Mutational trials of a nanobody against a bacterial SRPBCC family protein

The target is a bacterial SRPBCC family protein, with the sequence: MIRGEGVEWIEGVTPQQVFDFVLDPAQYTKADTKIRWVTKLGDVPNGMIAREDGSFLGVANGSVVTRYVWEPPHKIDVTLEHGFIRGLHAWFEIDAHDGGTRLRHVEEVDFGWGPLGWIHDALLRSWWQKSVRQEVAEIARLLRAGERGKGLAAL

The starting binder is a nanobody, numbered sequentially along its chain: QVQLQESGGGLVQPGGSLRLSCAASGLTARVLTASWYRQAPGKERELVATTDVVDDTTQYADSVKGRFTISRDNAKNTVSLQMNSLKPEDTAVYYCNLLTLRDGVYKDYWGQGTQVTVSS

Here is the predicted structure of the unmutated complex.
């Protein structure tokens, strides 16, 4: 299990604006270099099922089917339904804080390597952690620059 | 046994057009998406176009937007890719992919690929 985490405080935006940005694939894919495409497959209560196509540092190109469950504007939870990897759990925590918004994003992945899986995890841990921190930093930069998402309307 | 067969590839001049088709046989599961991928020598396979078979929502890679059109034939189990204004950069093996769902189980099916060569 490899884990990455990023935290940013973003001045001058509301939790709803952050929520709307991260749920809009047209905006979110600017920040998350691992994901190129998000295709909605259907609705579930307070969420959706989606297909996501991406690249994981050239090691694992492929697509996954994910389940999103959200509590606007504060939480988005993403779990693996199907894909080339063994496990995926990612989430966003979005809270008002000191006249701005605190965004926390965590991504946990299990690539499911064979008998040497612990070696592959050790090699990728730093890359994965850096990728998630950079993603959250880029989300904050785009929001500070005035970029906005359409939220659920984009889905 | 599910089989996907691509056809329509070939050699074409820059600026030309080709139409790829993907025929599915033996398919008993519900199709959720139909997609075209391509892989040039020495490069990673990339998504070119996809359609949600349920909602007919289409998406395209930026490099092909406005030139390529994905479509479904009313004769079910066939998906096509119309490729116009072809460039040497479009040279690749093109693959059809279907994502299916049956009894709560997701499966991806891939064709064997068809070569597209755009020669300047």
């Amino acid at each position: 299990m490899i884990r990455g985490e990023g935290v940013e405080w973003i001045e001058g935006v509301t939790p709803q604006q952050v929520f709307d940005f991260v749920l809009d694939p047209a905006q979110y894919t600017k920040a998350d270099t691992k994901i190129r495409w998000v295709t909605k497959l259907g609705d579930v209560p307070n969420g959706m099922i989606a297909r996501e196509d991406g690249s994981f540092l050239g090691v694992a190109n492929g697509s996954v089917v994910t389940r999103y469950v959200w509590e606007p504007p504060h939480k988005i939870d993403v779990t693996l339904e199907h894909g080339f990897i063994r496990g995926l759990h990612a989430w966003f925590e979005i809270d008002a804080h000191d006249g701005g918004t605190r965004l926390r994003h965590v991504e946990e992945v299990d690539f499911g390597w064979g008998p040497l899986g612990w070696i592959h995890d050790a090699l990728l841990r730093s890359w994965w952690q850096k990728s998630v921190r950079q993603e959250v930093a880029e989300i904050a930069r785009l929001l500070r620059a005035g970029e906005r998402g359409k939220g659920l309307a984009a889905l | 046994q599910v089989q996907l067969q691509e056809s329509g590839g070939g050699l074409v001049q820059p600026g030309g057009s080709l139409r790829l088709s993907c025929a599915a046989s033996g398919l008993t599961a519900r199709v959720l998406t139909a997609s075209w991928y391509r892989q040039a020598p020495g490069k990673e396979r990339e998504l070119v176009a996809t359609t949600d078979v349920v909602d007919d929502t289409t998406q395209y890679a930026d490099s092909v937007k406005g030139r390529f059109t994905i479509s479904r034939d009313n004769a079910k189990n066939t998906v096509s890719l119309q490729m116009n204004s072809l460039k040497p950069e479009d040279t690749a093996v093109y693959y059809c992919n279907l994502l299916t769902l049956r009894d709560g189980v997701y499966k991806d099916y891939w064709g064997q690929g068809t070569q597209v060569t755009v020669s300047s």

All structures and changes in binding described here are computed predictions, and none has been measured in the laboratory.

In the first trial, the T33P/S35E variant is predicted to bind far less well than the starting design, which remains the baseline. Thr33 and Ser35 lie in the binder's CDR1, and each hydrogen bonds to the target's Arg51. The variant cannot be placed on the target with confidence, so its contacts are unknown. Proline removes a hydroxyl and constrains the backbone, while glutamate, although opposite in charge to arginine, needs more room than serine. Either mutation could be responsible.

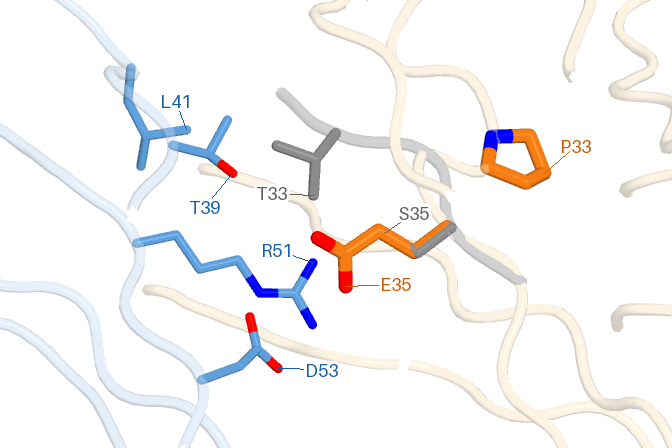
T33P/S35E laid onto the earlier design's pose, with old side chains in gray, new ones in orange and the target's Thr39, Leu41, Arg51 and Asp53 in blue. Each close-up shows one of several predicted models, with close polar atoms joined by dashes; the text counts only contacts that most of the models share.

If the binder undergoes N97D, its complex with the target is expected to form about as readily, and the baseline is unchanged. Asn97, in CDR3, hydrogen bonds to the target's Arg51, and the similarly shaped aspartate turns this into a salt bridge. A charged group is costly to strip of water, which may cancel the added attraction.

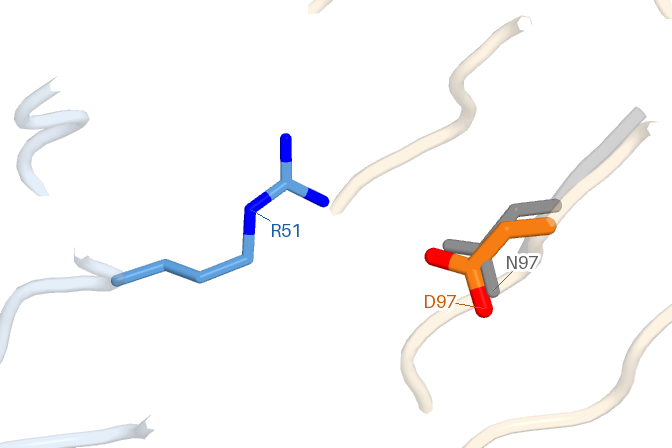
N97D with the target's Arg51.

The D55Y mutation seems to help predicted binding, and the variant becomes the baseline. Asp55, in CDR2, has no stable contact with the target. Tyrosine packs against the target's Lys40, Leu41 and Gly42 and hydrogen bonds to Asp43, while the binder's Arg45 gains a backbone hydrogen bond to the target's Asn61. The ring probably suits this stretch of strand because it covers a broad surface and carries a hydroxyl that can donate to a carboxylate, which the original aspartate would tend to repel.

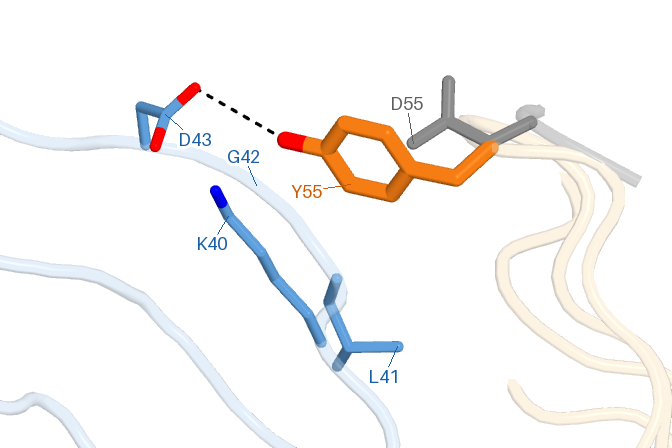
D55Y with the target's Lys40, Leu41, Gly42 and Asp43.

The D52Y variant's modelled binding falls far below the baseline, and the mutation is discarded. Asp52, also in CDR2, rests against the target's Thr39, whereas the tyrosine variant has no reliable pose. A position already in contact with the target may simply lack space for a large ring.

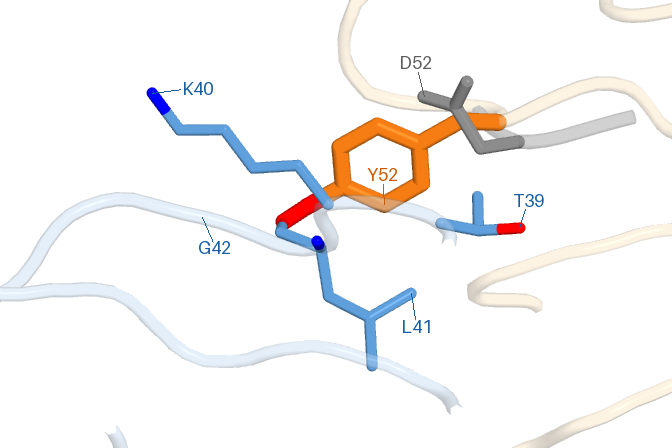
D52Y with the target's Thr39, Lys40, Leu41 and Gly42.

With V54T/Y106T, the complex is predicted to form less readily, so neither mutation is kept. Val54, in CDR2, only grazes the target's Leu41, and threonine makes no lasting contact. Tyr106, in CDR3, packs against the target's Val65, Glu81 and His82. In the variant the binder adopts a different pose, with Thr106 lying against Ile49 and hydrogen bonding to Arg67. Loss of the ring is the likelier cause, given its wider contacts, but this trial does not separate the two mutations.

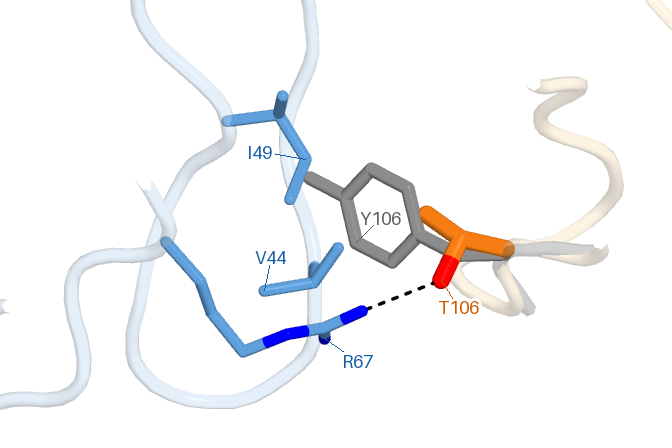
Y106T, with the old binder laid onto the new pose, and the target's Val44, Ile49 and Arg67.

The T33S mutation appears to do little to predicted binding and is not adopted. Serine keeps the hydrogen bond to the target's Arg51, suggesting that threonine's methyl group is dispensable. Elsewhere, the binder's Ser35 and Tyr106 gain hydrogen bonds to Arg51 and Glu81, respectively, while its Tyr37, Arg45 and Gln59 lose theirs to Asp53, Asn61 and the Val38 backbone.

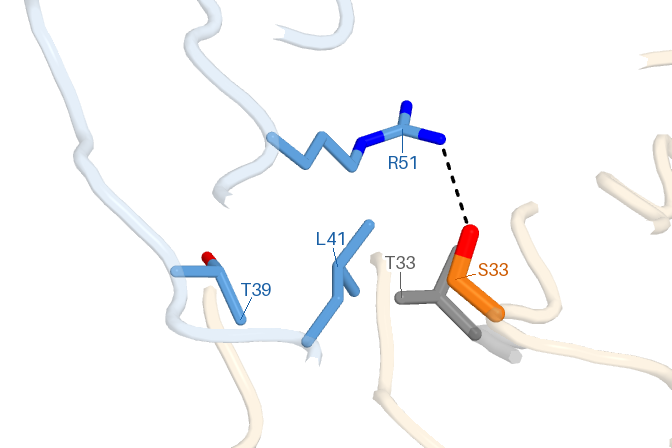
T33S with the target's Thr39, Leu41 and Arg51.

The Y55G variant underperforms the baseline in predicted binding, so the tyrosine stays. Glycine gives up both the packing against the target's Lys40 to Gly42 and the hydrogen bond to Asp43, and the binder's Asp108 also loses its salt bridge with the target's Arg51. Since glycine removes the acidic side chain too, the earlier gain from tyrosine probably reflects its own contacts more than the mere absence of aspartate.

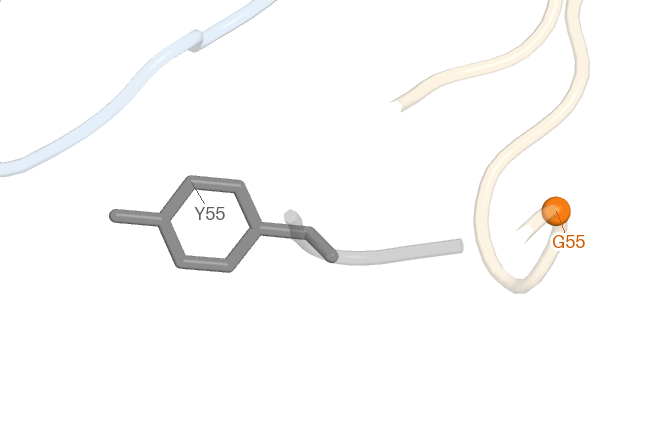
Y55G, with the old binder laid onto the new pose and no target residue close enough to be drawn.

If the binder undergoes D103R, the modelled complex forms about as readily, and the baseline stands. Neither aspartate nor arginine at this CDR3 position keeps contact with the target. Reversing a charge seems to matter little where the side chain has no partner.

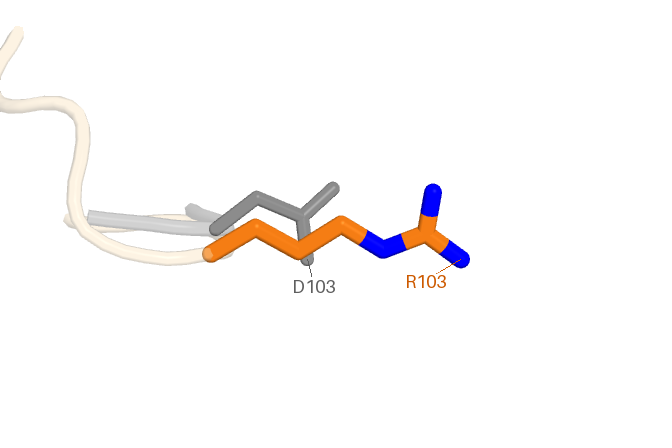
D103R, with no target residue close enough to be drawn.

The D52A/V54K mutations seem to improve predicted binding and join D55Y in the baseline. Where Asp52 packs against the target's Thr39, alanine only brushes Thr39 and Lys40. Lys54 lightly touches Leu41, as valine does, and extends to Gly42 and Asp43. The binder's framework Glu44 also gains a salt bridge with the target's Arg36. A small residue at 52 may ease a tight fit, consistent with the result for tyrosine there, and lysine brings positive charge near Asp43. Both new side chains make only light contacts, however, and neither can be credited alone.

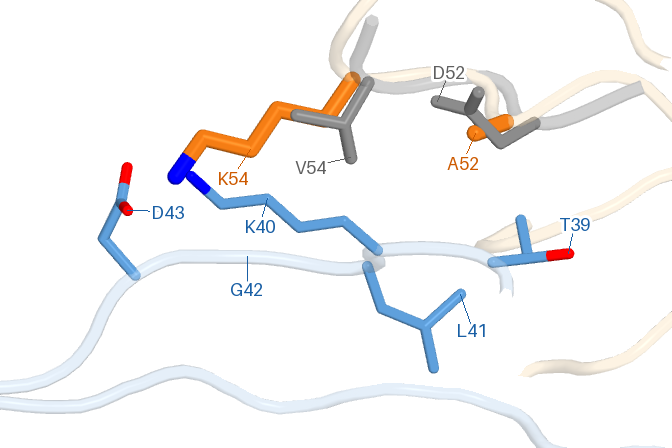
D52A/V54K with the target's Thr39, Lys40, Leu41, Gly42 and Asp43.

Made on this new baseline, the T33S variant parallels it in computed binding, and threonine is retained. The hydrogen bond to the target's Arg51 again survives. The binder's Lys54 gains a salt bridge with Asp43, while its Glu44 loses the one with Arg36. In both backgrounds, either small hydroxyl side chain appears to serve at position 33.

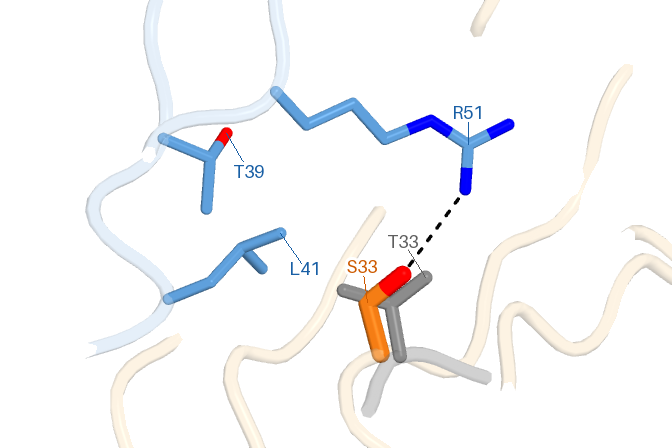
T33S with the target's Thr39, Leu41 and Arg51.

If the current baseline undergoes Y55G, its complex is expected to form less readily, and the mutation is again set aside. Here Tyr55 packs along the target's Lys40 to Gly42 and hydrogen bonds to both the side chain and the backbone of Asp43. Glycine keeps none of these contacts, and the neighboring Lys54 does not appear to make up for them.

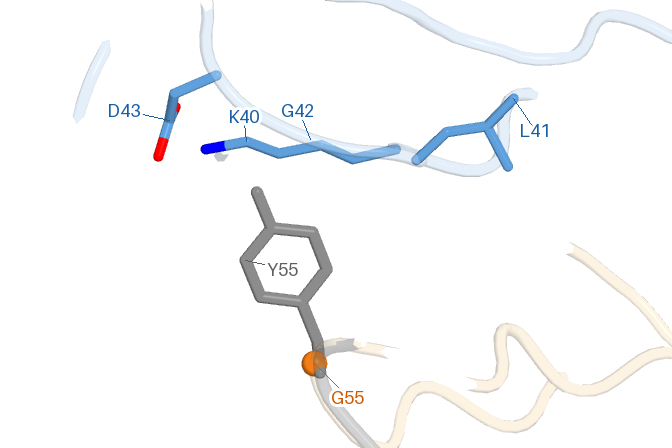
Y55G with the target's Lys40, Leu41, Gly42 and Asp43.

The L99N mutation appears to hurt predicted binding severely and is not carried forward. Leu99, in CDR3, packs against the target's Val65. Asparagine only skims Leu41, Arg51 and Val65, and the binder's Asp108 loses its hydrogen bond to the target's His82. The two side chains are similar in size, so the likely problem is polarity, as an amide cannot satisfy its hydrogen bonding groups against a valine.

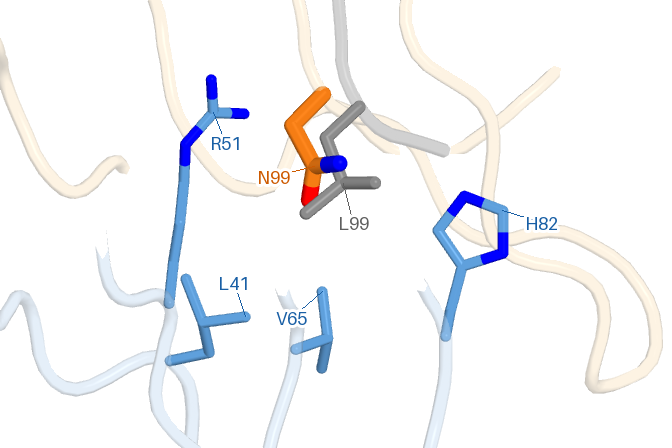
L99N with the target's Leu41, Arg51, Val65 and His82.

The S35R variant's predicted binding falls short of the baseline, which keeps its serine. In this baseline Ser35 makes only slight contact with the target's Arg51. Arginine forms a salt bridge with the target's Asp53, but it also presses against the like charge of Arg51. The binder's framework Tyr37 loses its hydrogen bonds to both residues, and Glu44 loses its salt bridge with Arg36. Repulsion and crowding plausibly outweigh the new ion pair.

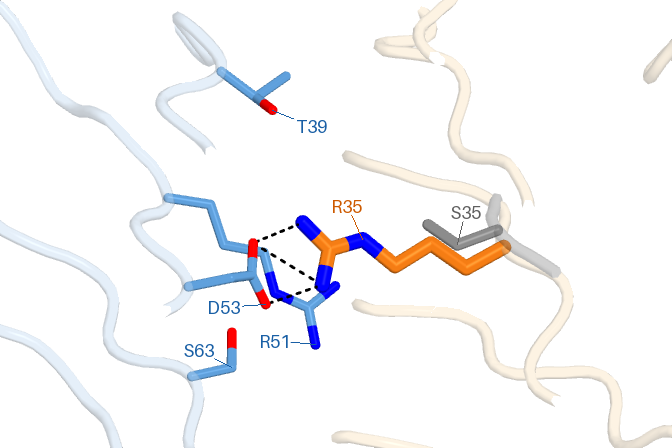
S35R with the target's Thr39, Arg51, Asp53 and Ser63.

With Y106N, the complex is predicted to form far less readily, and the baseline holds. Tyr106 spans the target's Val65, Glu81 and His82, whereas the asparagine variant yields no trustworthy pose. This single mutation isolates the position. Together with the altered pose of the variant carrying threonine here, it suggests that the large ring anchors CDR3 in a way that short polar side chains cannot.

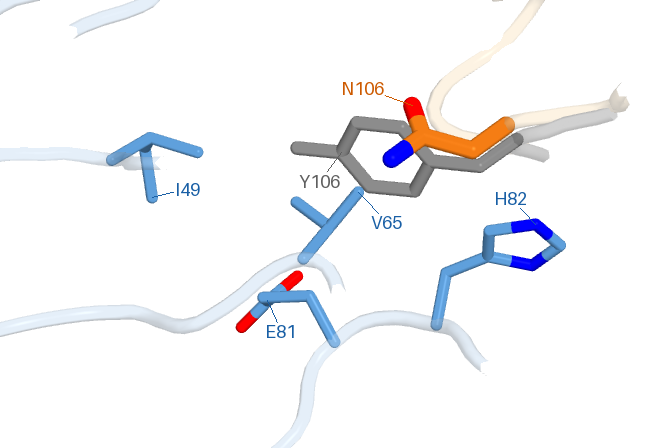
Y106N laid onto the earlier design's pose, with the target's Ile49, Val65, Glu81 and His82.

The N97S mutation seems to strengthen predicted binding and enters the baseline. Serine gives up the asparagine's hydrogen bond to the target's Arg51 and makes no stable contact of its own. Around it, the binder's Thr33 gains packing against Arg51, Glu44 against Val59, and Tyr106 a hydrogen bond to Glu81. Meanwhile, Tyr37 loses its hydrogen bond to Asp53, Glu44 its salt bridge with Arg36, and Thr50 its packing against Trp37. These exchanges do not clearly explain the gain. Since asparagine and aspartate perform alike, the smaller serine may simply leave the interface more room to settle.

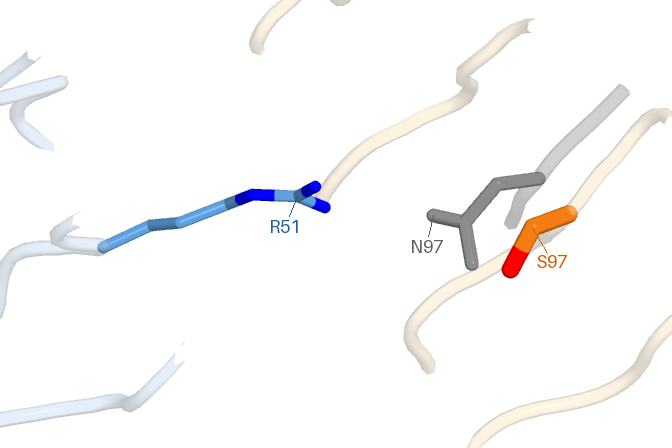
N97S with the target's Arg51.

The best design overall carries D52A/V54K/D55Y/N97S. It has a confidently modelled interface and is predicted to bind far better than the starting nanobody.

Its sequence is: QVQLQESGGGLVQPGGSLRLSCAASGLTARVLTASWYRQAPGKERELVATTAVKYDTTQYADSVKGRFTISRDNAKNTVSLQMNSLKPEDTAVYYCSLLTLRDGVYKDYWGQGTQVTVSS

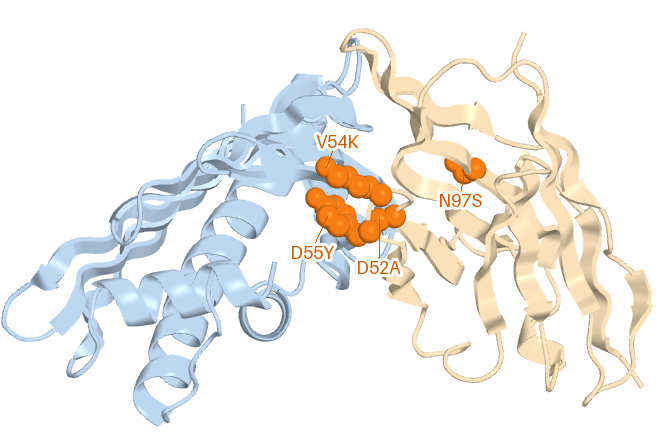
The whole final complex, with the target in pale blue, the binder in pale orange and the side chains changed by D52A/V54K/D55Y/N97S as orange spheres.

Against this target, the predictions favor a binder that covers the strands with two aromatic rings and a hydrophobic side chain. Tyr55 lies along the target's Lys40 to Gly42 and hydrogen bonds to Asp43, Tyr106 spans Val65, Glu81 and His82, and Leu99 packs against Val65. Around the target's Arg51, they favor neutral hydroxyl groups, supplied by threonine or serine at binder position 33 and by Ser35 and Tyr37, with a small serine at 97. Alanine at 52 and lysine at 54 are favored as a pair. The binder's Leu47, Gln59 and Ala61 against the target's Trp37, Leu32 against Leu41, Glu44 beside Val59 and Asn61, and Asp108 against His82 also contribute contacts, although, like Tyr37, they remain untested by mutation.

The predictions argue against bulk at position 52, arginine at 35, the combination of proline at 33 with glutamate at 35, a polar amide at 99, and small replacements for the tyrosines at 55 and 106. They also give little reason to pursue salt bridges for their own sake, since neither one formed from position 35 or 97 improves modelled binding.